Q: The target is the PhnB protein from Actinomycetota: MSIDTTTHVNLRGDARAALEFYRSVFGGDLVAVTYADAHAAQRPEEADQIMWGQVTSPDGFRIMAYDVPSSRPWSRGDSPYFVSVRGADADEVSGYWKRLSADDRSTVVVDLAPSGWAPLYGMVTDPFGVTWVLDVAVTR

The starting binder is a nanobody: DVQLQESGGGLVQAGGSLRLSCAASGSILSMFLVGWWRQAPGKEREFVARIIYTTDTKLADSVKGRFTISIDSAENTLALQMNRLKPEDTAVYYCFAVYQGKYWGQGTQVTVSS

This is the structural model for those sequences.
């Protein structure tokens, strides 16, 4: 039996920028389907917005995003979750951290540093309101 | 990569019917969007019909009431039933899918004679 889970970020007009940002952090391939591509735009000004998009990397990263049409209510809101990125290689995790936190609109919540439970641990909220926890797995 | 292969095109008299089929190398039920676009000589490719997540169906106004789009899950094919065909329906018909990318078939010619 196999299933996959993927974070699906819902935004209001920013989904393309978010997907491009995530590709710049994690690498990989970006696929974007606009409301025009699907012949599903409700308003002409929303035609180029993202109905569905995805970034996948060869290292196993995957994220989806879309733009909520103006006909539906939307708010960024507060979320009871973070997205966790756990790696075995400190240089790799540090690379993702550096790129994720480099945007001056990102808010570092906990600097990436050694902690009592992980060789590296950090927490950052990105420009699109997603909060990431990055850490290095303990190998024993 | 998804590969799409159309079939069922041909020459038909006005008022007649054709059924187009599109075979996919991946599971059609897992695709975000599947559909049909068409292109007449000298014109831009235009929307005909599509299904999103197997249930959200839309047809172009010019074909509503005459064309039906459906998925045959047993055969893993997308179908376009075209009834009461008009000369204006003459075009190359392309299968389109979204899965881990955007994919187009090679097209099948439909010619409707008056």
């Amino acid at each position: 039996m196999s299933i996959d889970t993927t974070t699906h970020v819902n935004l209001r007009g920013d989904a393309r920028a978010a997907l491009e940002f995530y590709r710049s952090v994690f690498g990989g391939d970006l696929v974007a389907v606009t409301y025009a591509d699907a012949h599903a735009a409700q308003r002409p000004e929303e035609a180029d917005q993202i109905m569905w998009g995805q970034v996948t990397s060869p290292d196993g990263f995957r994220i989806m995003a879309y733009d909520v049409p103006s006909s539906r209510p939307w708010s960024r809101g507060d979320s009871p979750y973070f997205v966790s990125v756990r790696g075995a290689d400190a240089d790799e995790v540090s690379g993702y951290w550096k790129r994720l936190s480099a945007d001056d609109r990102s808010t570092v919540v906990v600097d990436l540093a050694p902690s009592g439970w992980a060789p590296l641990y950090g927490m950052v909220t990105d420009p699109f309101g997603v909060t990431w926890v990055l850490d290095v797995a303990v190998t024993r | 990569d998804v590969q799409l292969q159309e079939s069922g095109g041909g020459l038909v008299q006005a008022g007649g019917s054709l059924r187009l089929s599109c075979a996919a190398s991946g599971s059609i039920l897992s695709m975000f969007l599947v559909g049909w676009w068409r292109q007449a000589p000298g014109k831009e490719r235009e929307f005909v019909a599509r299904i999103i997540y197997t249930t959200d169906t839309k047809l172009a106004d010019s074909v509503k009431g005459r064309f039906t789009i459906s998925i045959d899950s047993a055969e893993n094919t997308l179908a376009l039933q075209m009834n009461r065909l008009k000369p204006e329906d003459t075009a190359v018909y392309y299968c389109f899918a979204v899965y881990q990318g955007k994919y187009w078939g090679q097209g099948t010619q439909v010619t409707v004679s008056s």

How does it sit on the target?

A: With each chain numbered sequentially, binder F32 and I52 rest against target M51, F32 also meets target W52, and binder V98 touches target V33 and W52. Binder L33 contacts A38 in a target helix, R50 hydrogen-bonds to that alanine's backbone, and K102 forms a salt bridge with target D37. Binder F47 and K58 meet H39 in the adjoining target loop. All structures and effects here come from computation, not experimental measurement.

Q: Taking this as the template, what about G to K at position 101 with K to L at position 102?

A: In CDR3, G101 grazes target V31 and K102 pairs with target D37. The substitutions are predicted to weaken binding, and no reliable pose emerges. Losing the charge pair may contribute, but the two effects cannot be separated.

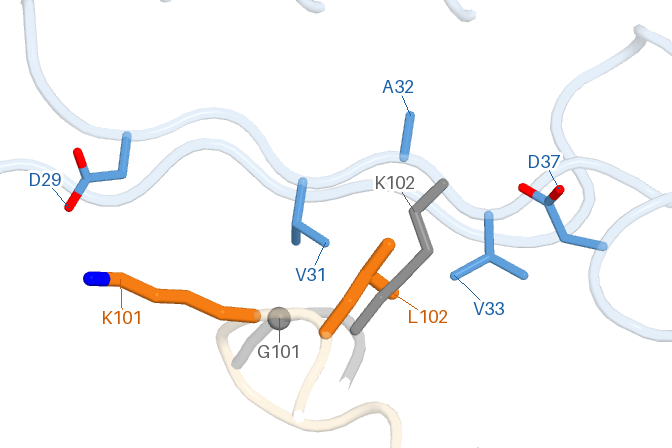
G to K at position 101 and K to L at position 102, with old side chains gray, new ones orange, and target residues, including V31 and D37, blue. Here and below, any dashes link polar atoms that lie close in one sampled model; the discussion ignores those that don't recur across predictions.

Q: And K to M at position 58?

A: K58, in CDR2, lies against target H39 and hydrogen-bonds to its backbone. Predicted binding is about the same. Methionine keeps the contact without the hydrogen bond, suggesting that bond adds little. The template stays.

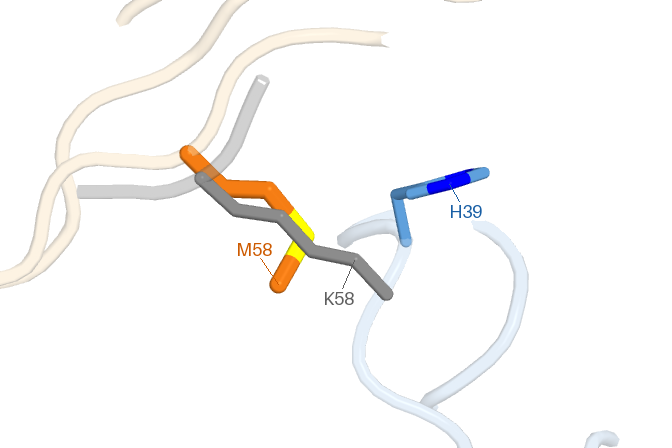
K to M at position 58, beside target H39.

Q: What does L to Y at position 33 do?

A: L33, in CDR1, touches target A38. Binding is expected to change little. Tyrosine retains that contact and hydrogen-bonds to the backbone of target D37, perhaps only repaying the cost of taking polar groups out of water. Leucine remains.

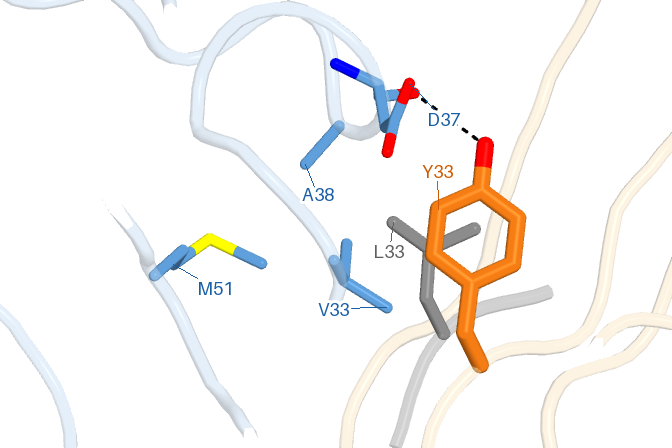
L to Y at position 33, near target D37 and A38.

Q: How about L to A at position 33 with K to P at position 102?

A: The original residues contact target A38 and D37, respectively. This design is predicted to weaken binding sharply and cannot be placed reliably. Alanine offers less nonpolar surface, while proline removes a charge and restricts the backbone; either could be responsible.

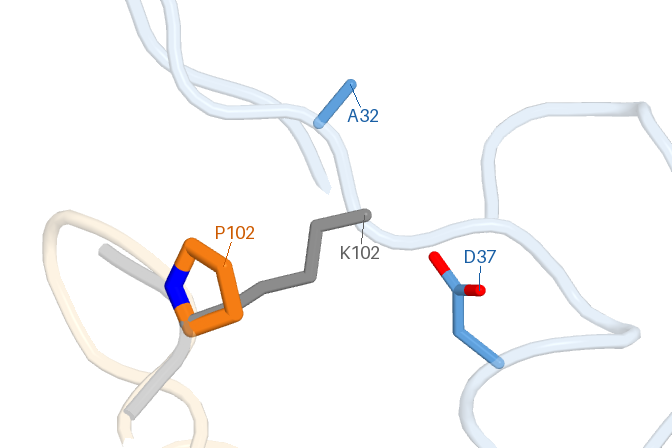
K to P at position 102, overlaid on the earlier pose, with target A32 and D37.

Q: What about Y to R at position 53 with Q to T at position 100?

A: Y53, in CDR2, has no consistent partner, and Q100, in CDR3, skims target V31 and Q54. Together the substitutions are predicted to strengthen binding, and both enter the template. R53 also lacks a steady partner, T100 skims target V31, and binder K102 now nestles against target D37. These small differences leave the gain largely unexplained.

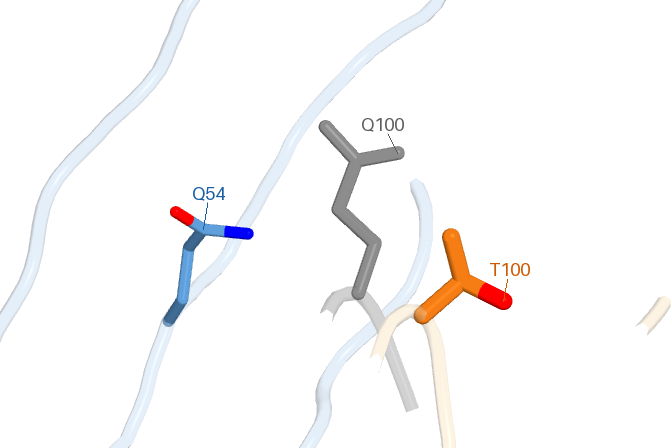
Q to T at position 100, with target Q54.

Q: And F to L at position 32 with T to W at position 100?

A: Here F32 lies against target V33, M51 and W52, while T100 brushes target V31. Modelled binding holds level, so the template stands. The pose shifts: L32 keeps target M51 and W52, and W100 reaches target T6, R62 and M64. Binder R50 gains a hydrogen bond to target H39's backbone, but I52 leaves target M51, and K102 trades target D37 for V31. Gains and losses may cancel.

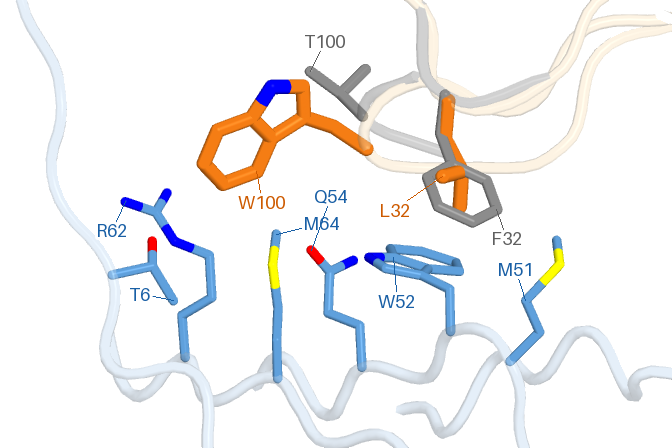
F to L at position 32 and T to W at position 100, with the old binder overlaid on the new pose, near target T6, M51, W52, R62 and M64.

Q: What happens with Y to S at position 99?

A: Y99, in CDR3, only grazes target V31 and W52. No appreciable change in binding is predicted, and the template is retained. Serine brushes those residues and target Q54, while binder K102 sits less snugly on target D37. The ring seems dispensable.

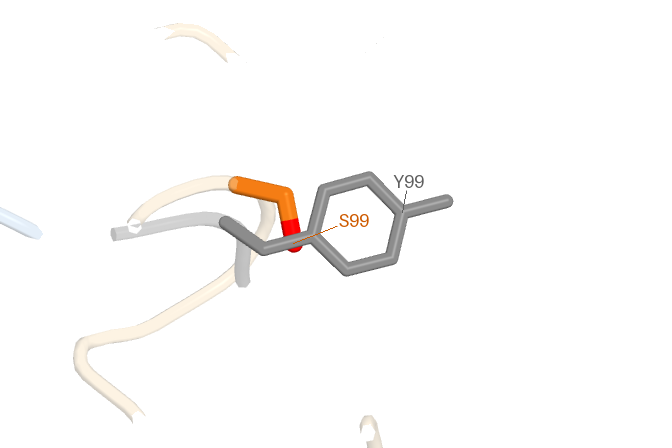
Y to S at position 99.

Q: And G to F at position 101?

A: G101 scarcely reaches target V31. Computed binding stays similar, so glycine remains. Phenylalanine rests on target D29, a gain possibly offset by looser contact between binder K102 and target D37.

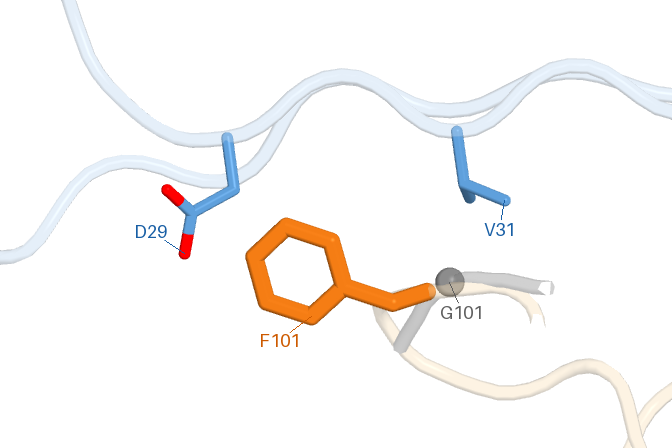
G to F at position 101, near target D29 and V31.

Q: What about Y to I at position 99?

A: Y99 lightly touches target V31 and W52. The substitution is predicted to be neutral and is not kept. Isoleucine makes the same faint contacts, suggesting this side chain contributes little.

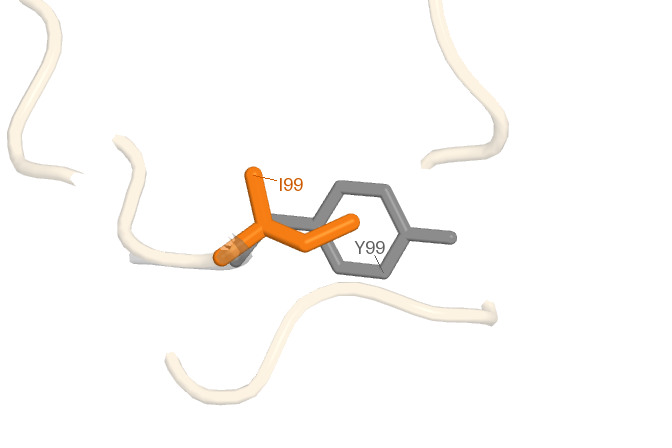
Y to I at position 99.

Q: And V to A at position 98 with Y to S at position 99?

A: In this template, CDR3's V98 presses on target V33, while Y99 skims target V31 and W52. The pair is predicted to strengthen binding and is carried forward. A98 only grazes V33, S99 keeps the light contacts, and binder F32 leaves target M51. Since serine alone is neutral, alanine appears to matter, by itself or with serine, perhaps by letting CDR3 settle more comfortably.

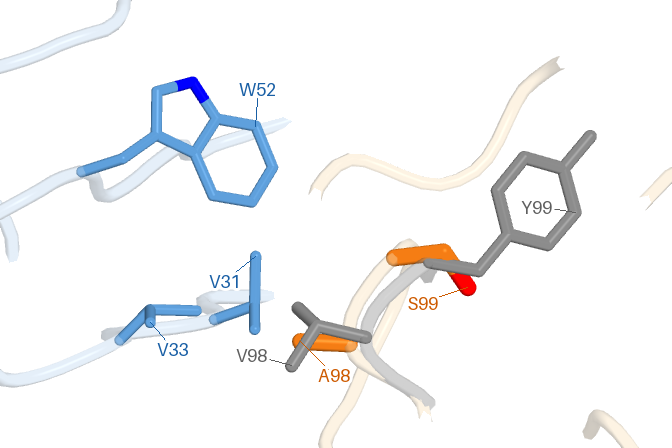
V to A at position 98 and Y to S at position 99, with target V31, V33 and W52.

Q: What follows from R to D at position 50 with G to I at position 101?

A: R50, in CDR2, hydrogen-bonds to target A38's backbone, and G101 brushes target V31. Much weaker binding is predicted, with no dependable pose. Aspartate cannot donate arginine's hydrogen bonds and may repel target D37, although isoleucine could also contribute.

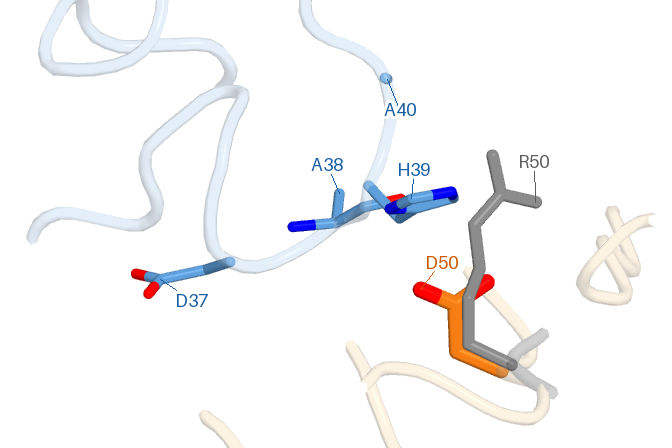
R to D at position 50, near target D37, A38 and H39.

Q: How about F to L at position 32 with R to N at position 50?

A: F32 contacts target V33 and W52, and R50 bonds to target A38. This combination is predicted to weaken binding. L32 meets target M51 and W52, and N50 preserves the backbone hydrogen bond. Binder A98 and K102 gain target V33, while I52 loses target M51. Arginine's reach or charge may matter beyond its bond, but neither substitution is isolated.

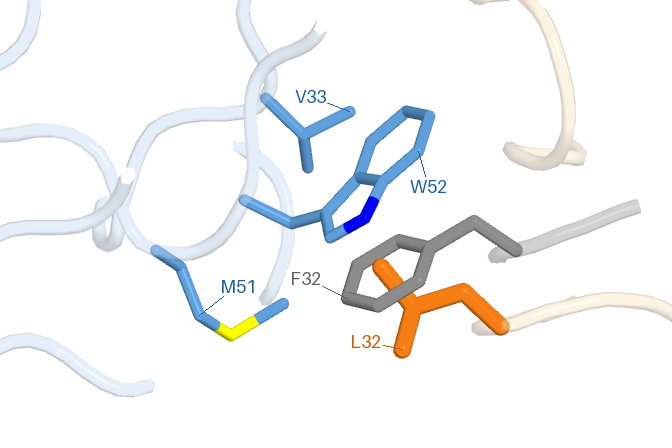
F to L at position 32, with target V33, M51 and W52.

Q: What does F to G at position 32 do?

A: The ring sits against target V33 and W52. Removing it is predicted to strengthen binding, and this design becomes the template. G32 makes only glancing contacts, but binder L33 gains target V33 and D37, and R53 settles against target W52. Binder K58 loosens against target H39, and K102 loses a hydrogen bond to target A32's backbone. Less bulk or a more flexible backbone may let neighbouring residues approach.

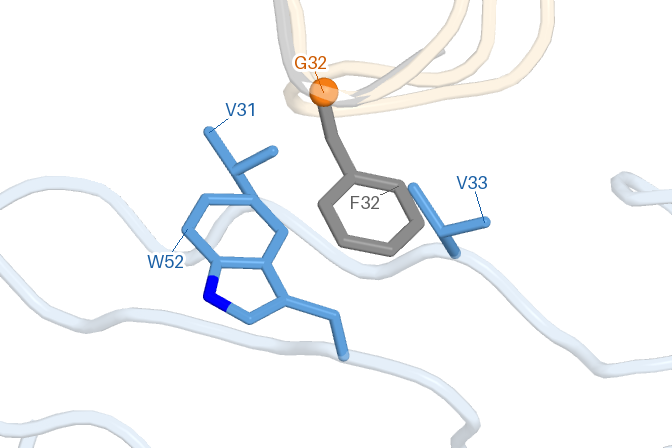
F to G at position 32, with the old binder overlaid on the new pose, near target V31, V33 and W52.

Q: And L to T at position 33 with R to F at position 53?

A: L33 spans target V33, D37 and A38, and R53 lies against target W52. The substitutions are predicted to weaken binding greatly. T33 loses only A38, which binder I52 picks up, and F53 still meets W52. Such modest differences hardly explain the drop; leucine's nonpolar bulk or arginine's attraction to an aromatic ring might matter.

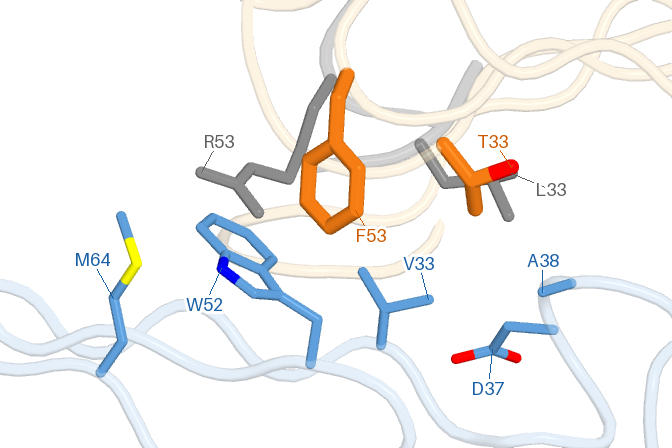
L to T at position 33 and R to F at position 53, with target V33, D37, A38 and W52.

Q: What about K to M at position 58 on this template?

A: K58 hydrogen-bonds to target H39's backbone. The prediction leaves binding essentially unchanged, so lysine stays. Methionine merely brushes target A38 and H39, again suggesting the bond is expendable.

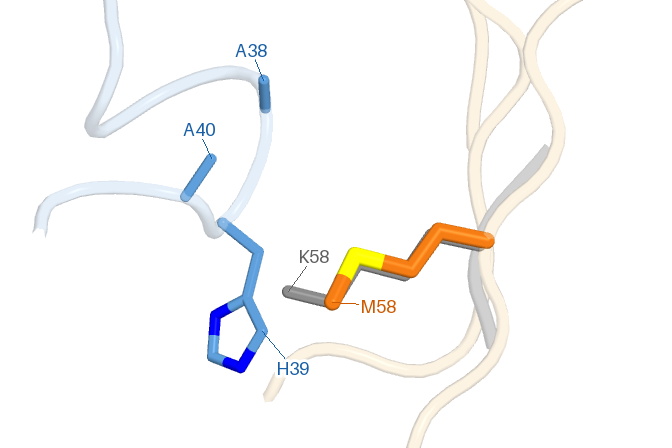
K to M at position 58, near target A38, H39 and A40.

Q: Which design is best overall?

A: It carries G32, R53, A98, S99 and T100, and is predicted to bind far more strongly than the start: DVQLQESGGGLVQAGGSLRLSCAASGSILSMGLVGWWRQAPGKEREFVARIIRTTDTKLADSVKGRFTISIDSAENTLALQMNRLKPEDTAVYYCFAASTGKYWGQGTQVTVSS

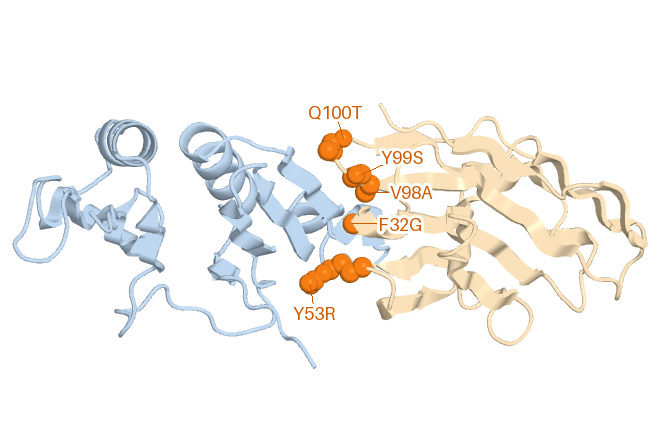
The final complex, with the target pale blue, the binder pale orange, and side chains that differ from the start as orange spheres.

Q: What does this target want from a binder?

A: The predictions favor a close fit around target V33, D37, A38 and W52. In the confidently modelled final interface, nonpolar L33 covers the first three, R50 hydrogen-bonds to A38, R53 lies against W52, and positively charged K102 pairs with D37. These binder residues look worth keeping, though the evidence comes mostly from paired substitutions.

Around them, binder F47 meets target H39, I52 meets target M51, and F96 and A98 touch target D37. Binder S99 makes a backbone-to-backbone hydrogen bond with target A32, and T100 rests on target D29.

Small residues are favored at binder position 32 and, alongside S99, at 98, while 58 and 99 tolerate the alternatives tried. Adding aromatic bulk at 33, 100 or 101 brings no predicted gain. The combinations to avoid are those that shrink L33 or remove the positive charge at 50, 53 or 102.